Antibody Fv replacements against an OmpA-like domain

The target was an OmpA-like domain-containing protein from Alphaproteobacteria. Its site was a mostly helical surface near the N-terminus, mixing acidic and basic side chains.

Target sequence: MDRRAIVDIIAERLEQILPCYSLGSRARWSDKCNSGLAVIEALQIEGHTDADGSAFNNMVLSTARANSTFAAMTDREPGLIDHLNFRNQPVISVAGYGEMRPVAPNDSPEDKATNRRMDLRIIMYVPRQTEEIERIREKLSAGLSGEQP

Starting Fv: VH: EVQLQESGPSLVKPSQTLSLTCSVTGDSVLAHEWSWIRKFPGNKLEYMGYIDLDEYKYYHPSLKSRISITRDTSKNQYYLQLNSVTTEDTATYYCARDYLAYWGQGTSVTVSS VL: DIVLTQSPATLSVTPGDSVSLSCRASQSVSTNLHWYQQKSHESPRLLIKYASRLVSGIPSRFSGSGSGTDFTLSINSVETEDFGMYFCQQSKVSPLTFGGGTKLEIK

H: and L: mark the antibody's heavy and light chains, each numbered sequentially, and residues without a prefix belong to the target. All structures and effects here were computed, with each model judged at its interface, and none was measured.

In the starting model, the heavy chain faced M1 to R4 and the helix bearing L61 and R65, while the light chain met D8, E12, D75, R76 and P78. Each mutant was built on and compared with the template, the best design up to that point.

H:D52S with L:Y50E was predicted to impair binding severely. H:D52 in CDR-H2 had formed a salt bridge with R3, and L:Y50 in CDR-L2 had hydrogen-bonded to D8 and rested against D75 and R76. The mutant could not be placed reliably, plausibly because serine lacked the charge and glutamate brought an acid near D8 and D75.

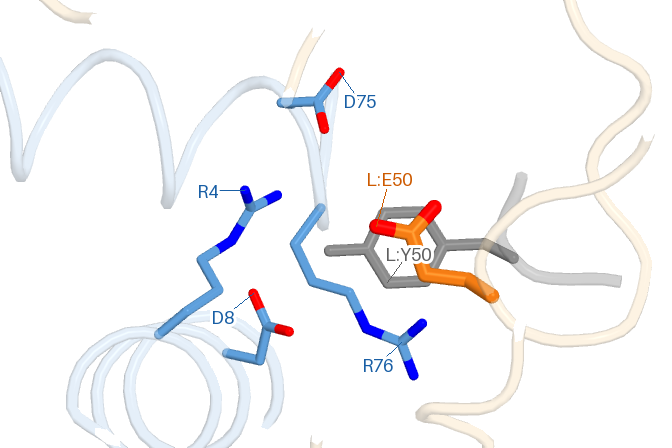
L:Y50E near R4, D8, D75 and R76, with the old side chain gray, the new one orange and target residues blue. The close-ups each come from a single predicted structure, whose polar contacts are dashed; the text goes by what most predictions agree on, which may be fewer bonds.

With H:D54Q and H:Y99R, predicted affinity increased, and this mutant became the template. H:Q54 gave up the aspartate's salt bridges with R3 and R65 and lay against L61 and R116, while H:D52 also lost R3. In CDR-H3, tyrosine had only leaned on R4; H:R99 kept that contact, hydrogen-bonded to the R4 backbone and reached D8 with a salt bridge. These new bonds may have outweighed the losses, though neither replacement was tested alone.

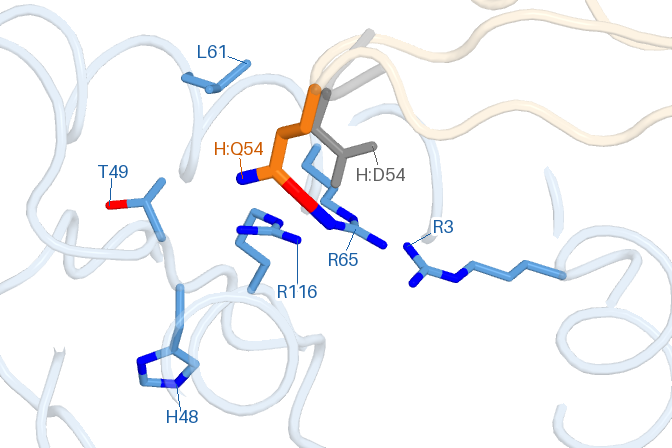
H:D54Q beside R3, L61, R65 and R116.

The predicted effect of H:Y56N with H:R99Y was negative. H:Y56 in CDR-H2 had bonded to the M1 backbone and covered R3, whereas asparagine only grazed R116. H:Y99 lay against R4 and A72 but lacked arginine's backbone bond and its bridge to D8, a likely cost.

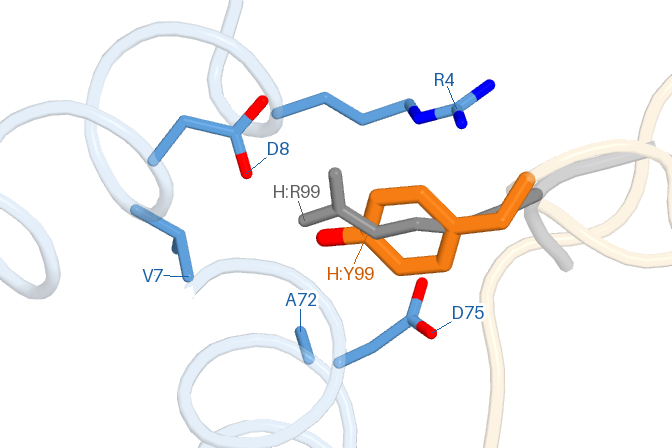
H:R99Y among R4, D8 and A72.

For L:K49R with L:Y50M, predicted affinity decreased sharply. The framework residue L:K49 had paired with D75, and no dependable complex emerged to show the new contacts. Since arginine preserved the charge, losing the neighboring tyrosine's ring and hydroxyl seemed the likelier cause.

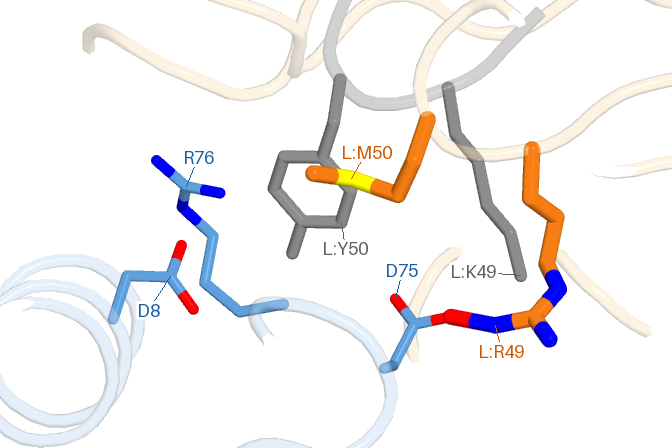
L:K49R and L:Y50M facing D8, D75 and R76.

H:Y56H with H:Y58K left predicted binding essentially unchanged, and the template stayed. The CDR-H2 tyrosines had together covered M1, D2 and R3, and neither new side chain held a lasting contact. Either those contacts were dispensable, or new ones from L:N32 and L:Y50 to D8 compensated.

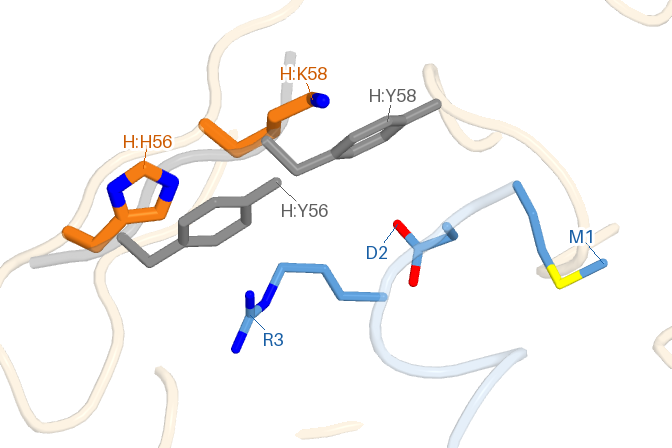
H:Y56H and H:Y58K next to M1, D2 and R3.

L:T31E with L:S94M had a strongly negative predicted effect. L:T31 in CDR-L1 had hydrogen-bonded to R76, and L:S94 in CDR-L3 to D2. The mutant's placement was too uncertain to interpret, but methionine could not have replaced the serine hydroxyl and may have been too bulky.

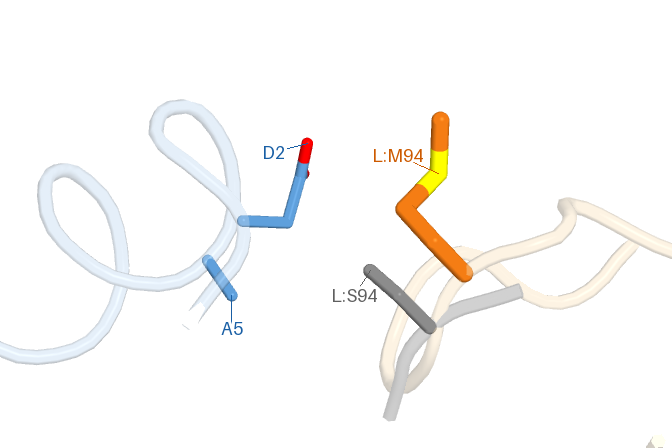
L:S94M near D2 and A5.

H:Y50R with H:R99M was predicted to impair binding greatly. H:Y50 in CDR-H2 had hydrogen-bonded to D2 and the R3 backbone while lying against R4. Arginine offered only a salt bridge with D2, H:M99 kept R4 but lost D8, and the Fv shifted on the target. The new charge pair apparently could not make up for the lost fit.

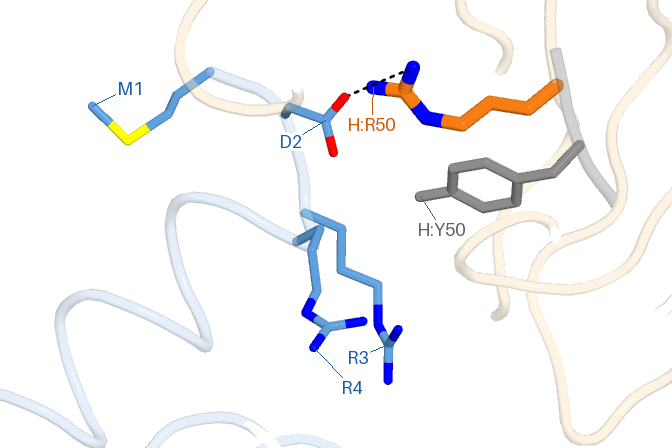
H:Y50R beside target residues M1 to R4.

Predicted affinity decreased with H:Y56L and H:R99L. H:L56 lost steady contact with M1 and R3, and H:L99 merely brushed R4, with no way to pair with D8. Because an earlier mutant had tolerated losing H:Y56, the missing arginine was the more probable cause.

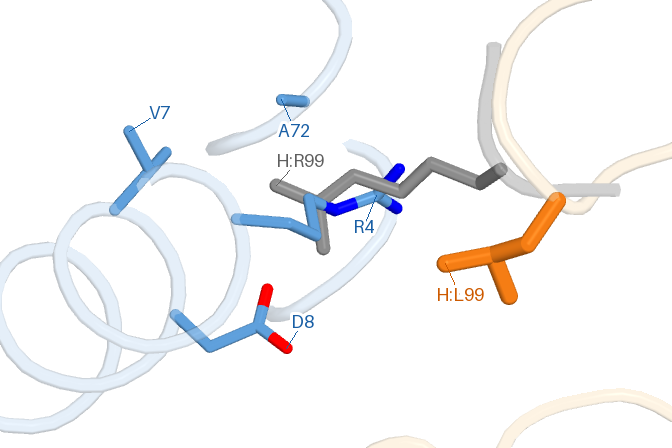
H:R99L among R4, D8 and A72.

H:R99I with L:S94D caused a large decrease in predicted affinity, and the model settled on no credible arrangement. Isoleucine could not have reproduced arginine's bonds to D8 and the R4 backbone. Aspartate would have put a negative charge where serine had bonded to the acidic D2.

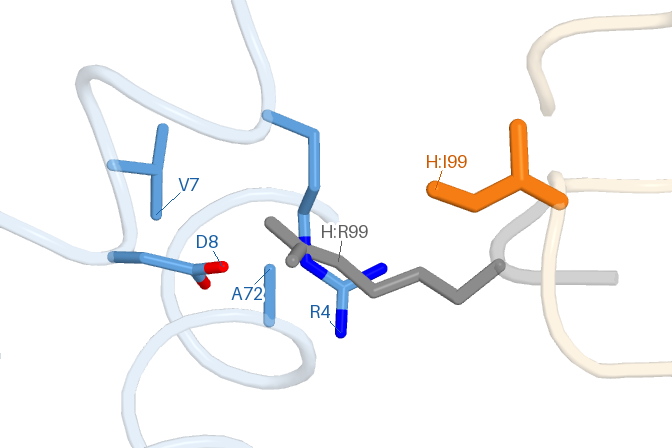
H:R99I near R4, V7, D8 and A72.

For H:Q54I with L:Y50D, the predicted effect was again strongly negative. Glutamine had rested on L61 and R116, and tyrosine had spanned D8, D75 and R76. With no trustworthy complex, the cause remained uncertain, although repulsion of aspartate by D8 and D75 was plausible, and every mutant lacking L:Y50 had fared this poorly.

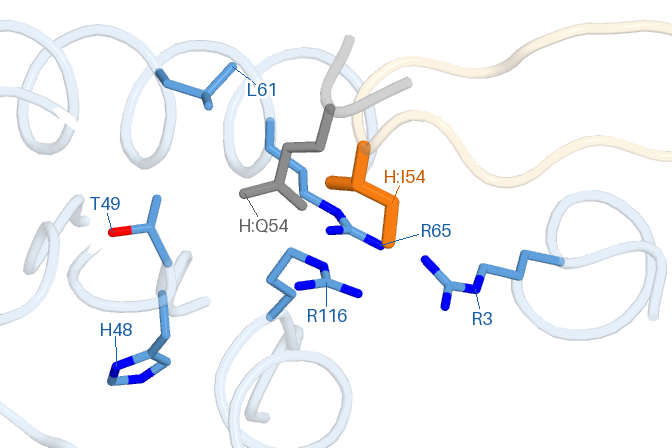
H:Q54I overlaid on the template's pose, near L61, R65 and R116.

H:E33D with L:K92R was predicted to improve binding, and both were carried into the new template. In CDR-H1, the shorter H:D33 still touched R4 but lost glutamate's salt bridge to it. In CDR-L3, L:R92 retained lysine's bridge to E12 while approaching the like-charged R76. L:N32 gained a hydrogen bond to D8, but the contacts did not clearly explain the improvement.

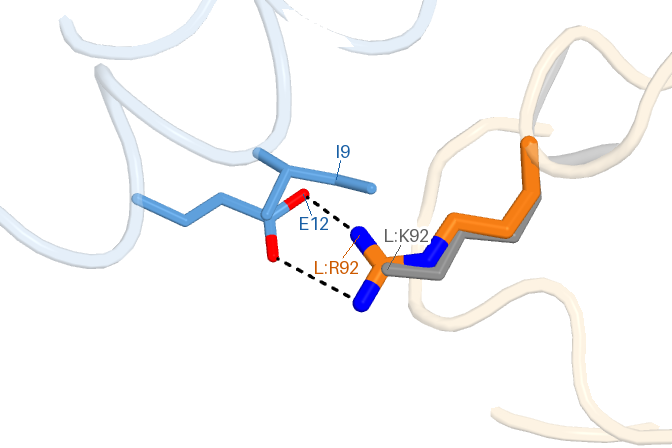
L:K92R beside I9 and E12.

With L:T31G and L:R53E, predicted affinity decreased steeply and the Fv's position became unreliable. L:R53 in CDR-L2 had gripped both the side chain and backbone of D75 and leaned on P78, so reversing its charge probably turned attraction into repulsion. Glycine also removed the hydroxyl that had bonded to R76.

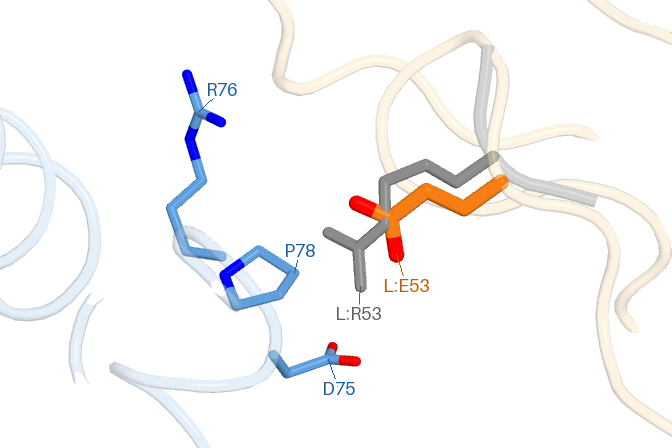
L:R53E facing D75, R76 and P78.

The predicted effect of H:Y58D with L:R92Y was about neutral, so neither was kept. H:D58 exchanged tyrosine's contacts with M1 and D2 for an unfavorable approach to D2. L:Y92 gave up the E12 salt bridge but lay against M1 and made a backbone-to-backbone bond with D2, while H:D52 regained R3. Gains and losses seemed to cancel.

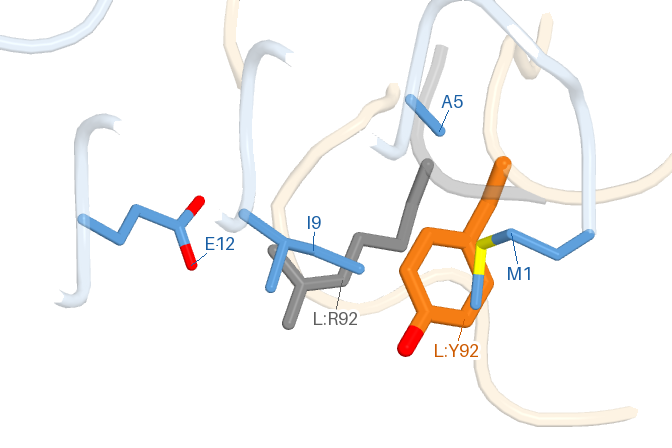
L:R92Y among M1, A5, I9 and E12.

H:Y50F with L:S30I was predicted to impair binding. Phenylalanine stayed against R4 but, lacking a hydroxyl, lost the bonds to D2 and the R3 backbone; L:S94 let go of D2 as well. Position L:30 in CDR-L1 only skimmed the target before and after, which pointed to the tyrosine hydroxyl as the main loss.

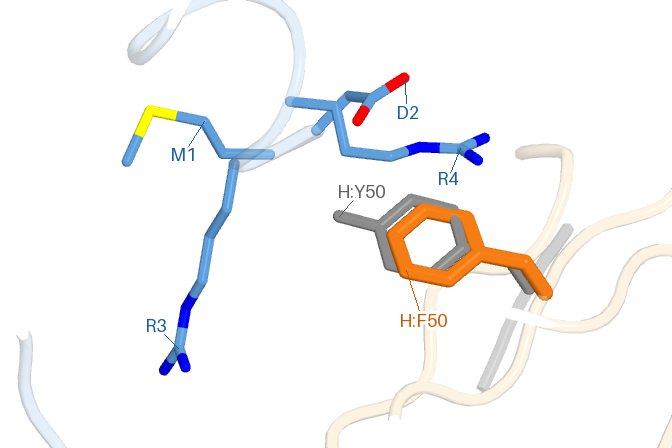
H:Y50F next to D2, R3 and R4.

L:T31V with L:N32D increased predicted affinity and became the template. Both original residues had hydrogen-bonded to R76. Valine hardly touched it, but L:D32 formed a salt bridge with it, at the price of lying near D8, to which asparagine had bonded. L:Y50 also lost its bond to D8, while L:S30 gained one to E12 and L:R92 settled against I9. The charge pair with R76 may have driven the gain.

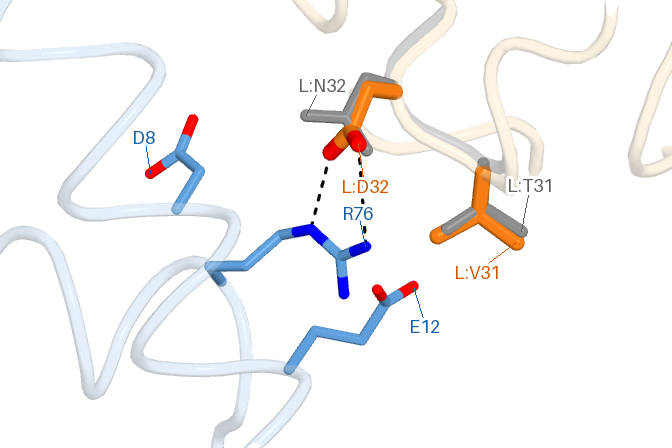
L:T31V and L:N32D near D8, E12 and R76.

For H:Q54D with H:Y56D, the predicted effect was negative. H:D54 bridged to R3 and R65, and H:D56 to R3 and R116, but glutamine's contact with L61, tyrosine's bond to M1 and the H:D52 bridge to R65 disappeared. The clustered acids may have competed for the same arginines and been costly to strip of water.

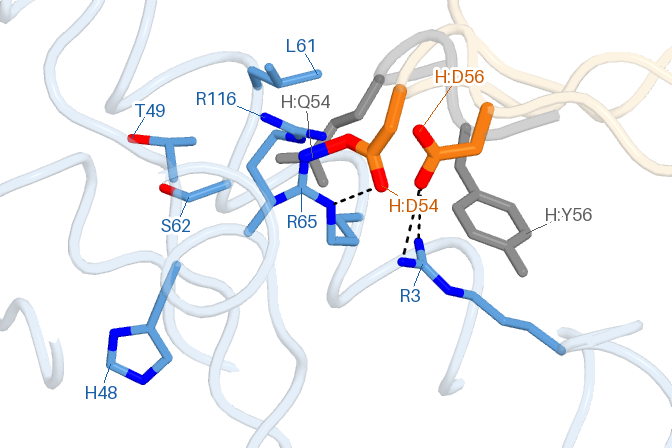
H:Q54D and H:Y56D among R3, L61, R65 and R116.

The best design carried H:E33D, H:D54Q, H:Y99R, L:T31V, L:N32D and L:K92R. Its predicted binding was far better than that of the starting Fv, with moderate confidence in the modelled interface.

Final Fv: VH: EVQLQESGPSLVKPSQTLSLTCSVTGDSVLAHDWSWIRKFPGNKLEYMGYIDLQEYKYYHPSLKSRISITRDTSKNQYYLQLNSVTTEDTATYYCARDRLAYWGQGTSVTVSS VL: DIVLTQSPATLSVTPGDSVSLSCRASQSVSVDLHWYQQKSHESPRLLIKYASRLVSGIPSRFSGSGSGTDFTLSINSVETEDFGMYFCQQSRVSPLTFGGGTKLEIK

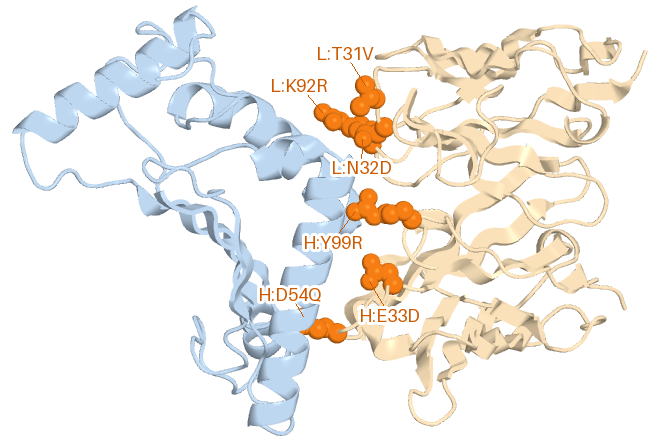
The final complex, with the target pale blue, the Fv pale orange and side chains that differ from the start as orange spheres.

Replacements always came in pairs, so the preferences of single positions remained inferences. At the target's N-terminal end, the predictions favored tyrosine at H:50, with its ring on R4 and its hydroxyl available to D2 and R3, a small hydroxyl at L:94 for D2, and arginine at H:99 to reach both the R4 backbone and D8. Around D75, they favored basic residues at L:49 and L:53 flanking the L:Y50 ring, with aspartate at L:32 for R76. Neutral glutamine at H:54 beside H:D52 suited L61 and R65, and arginine at L:92 suited E12, although positions H:56, H:58 and L:92 tolerated some change.

The predictions disfavored acids at L:50, L:53 and L:94, which faced the target's aspartates, uncharged side chains at H:99, and loss of the H:Y50 hydroxyl. They also disfavored crowding CDR-H2 with acids, even when that added salt bridges.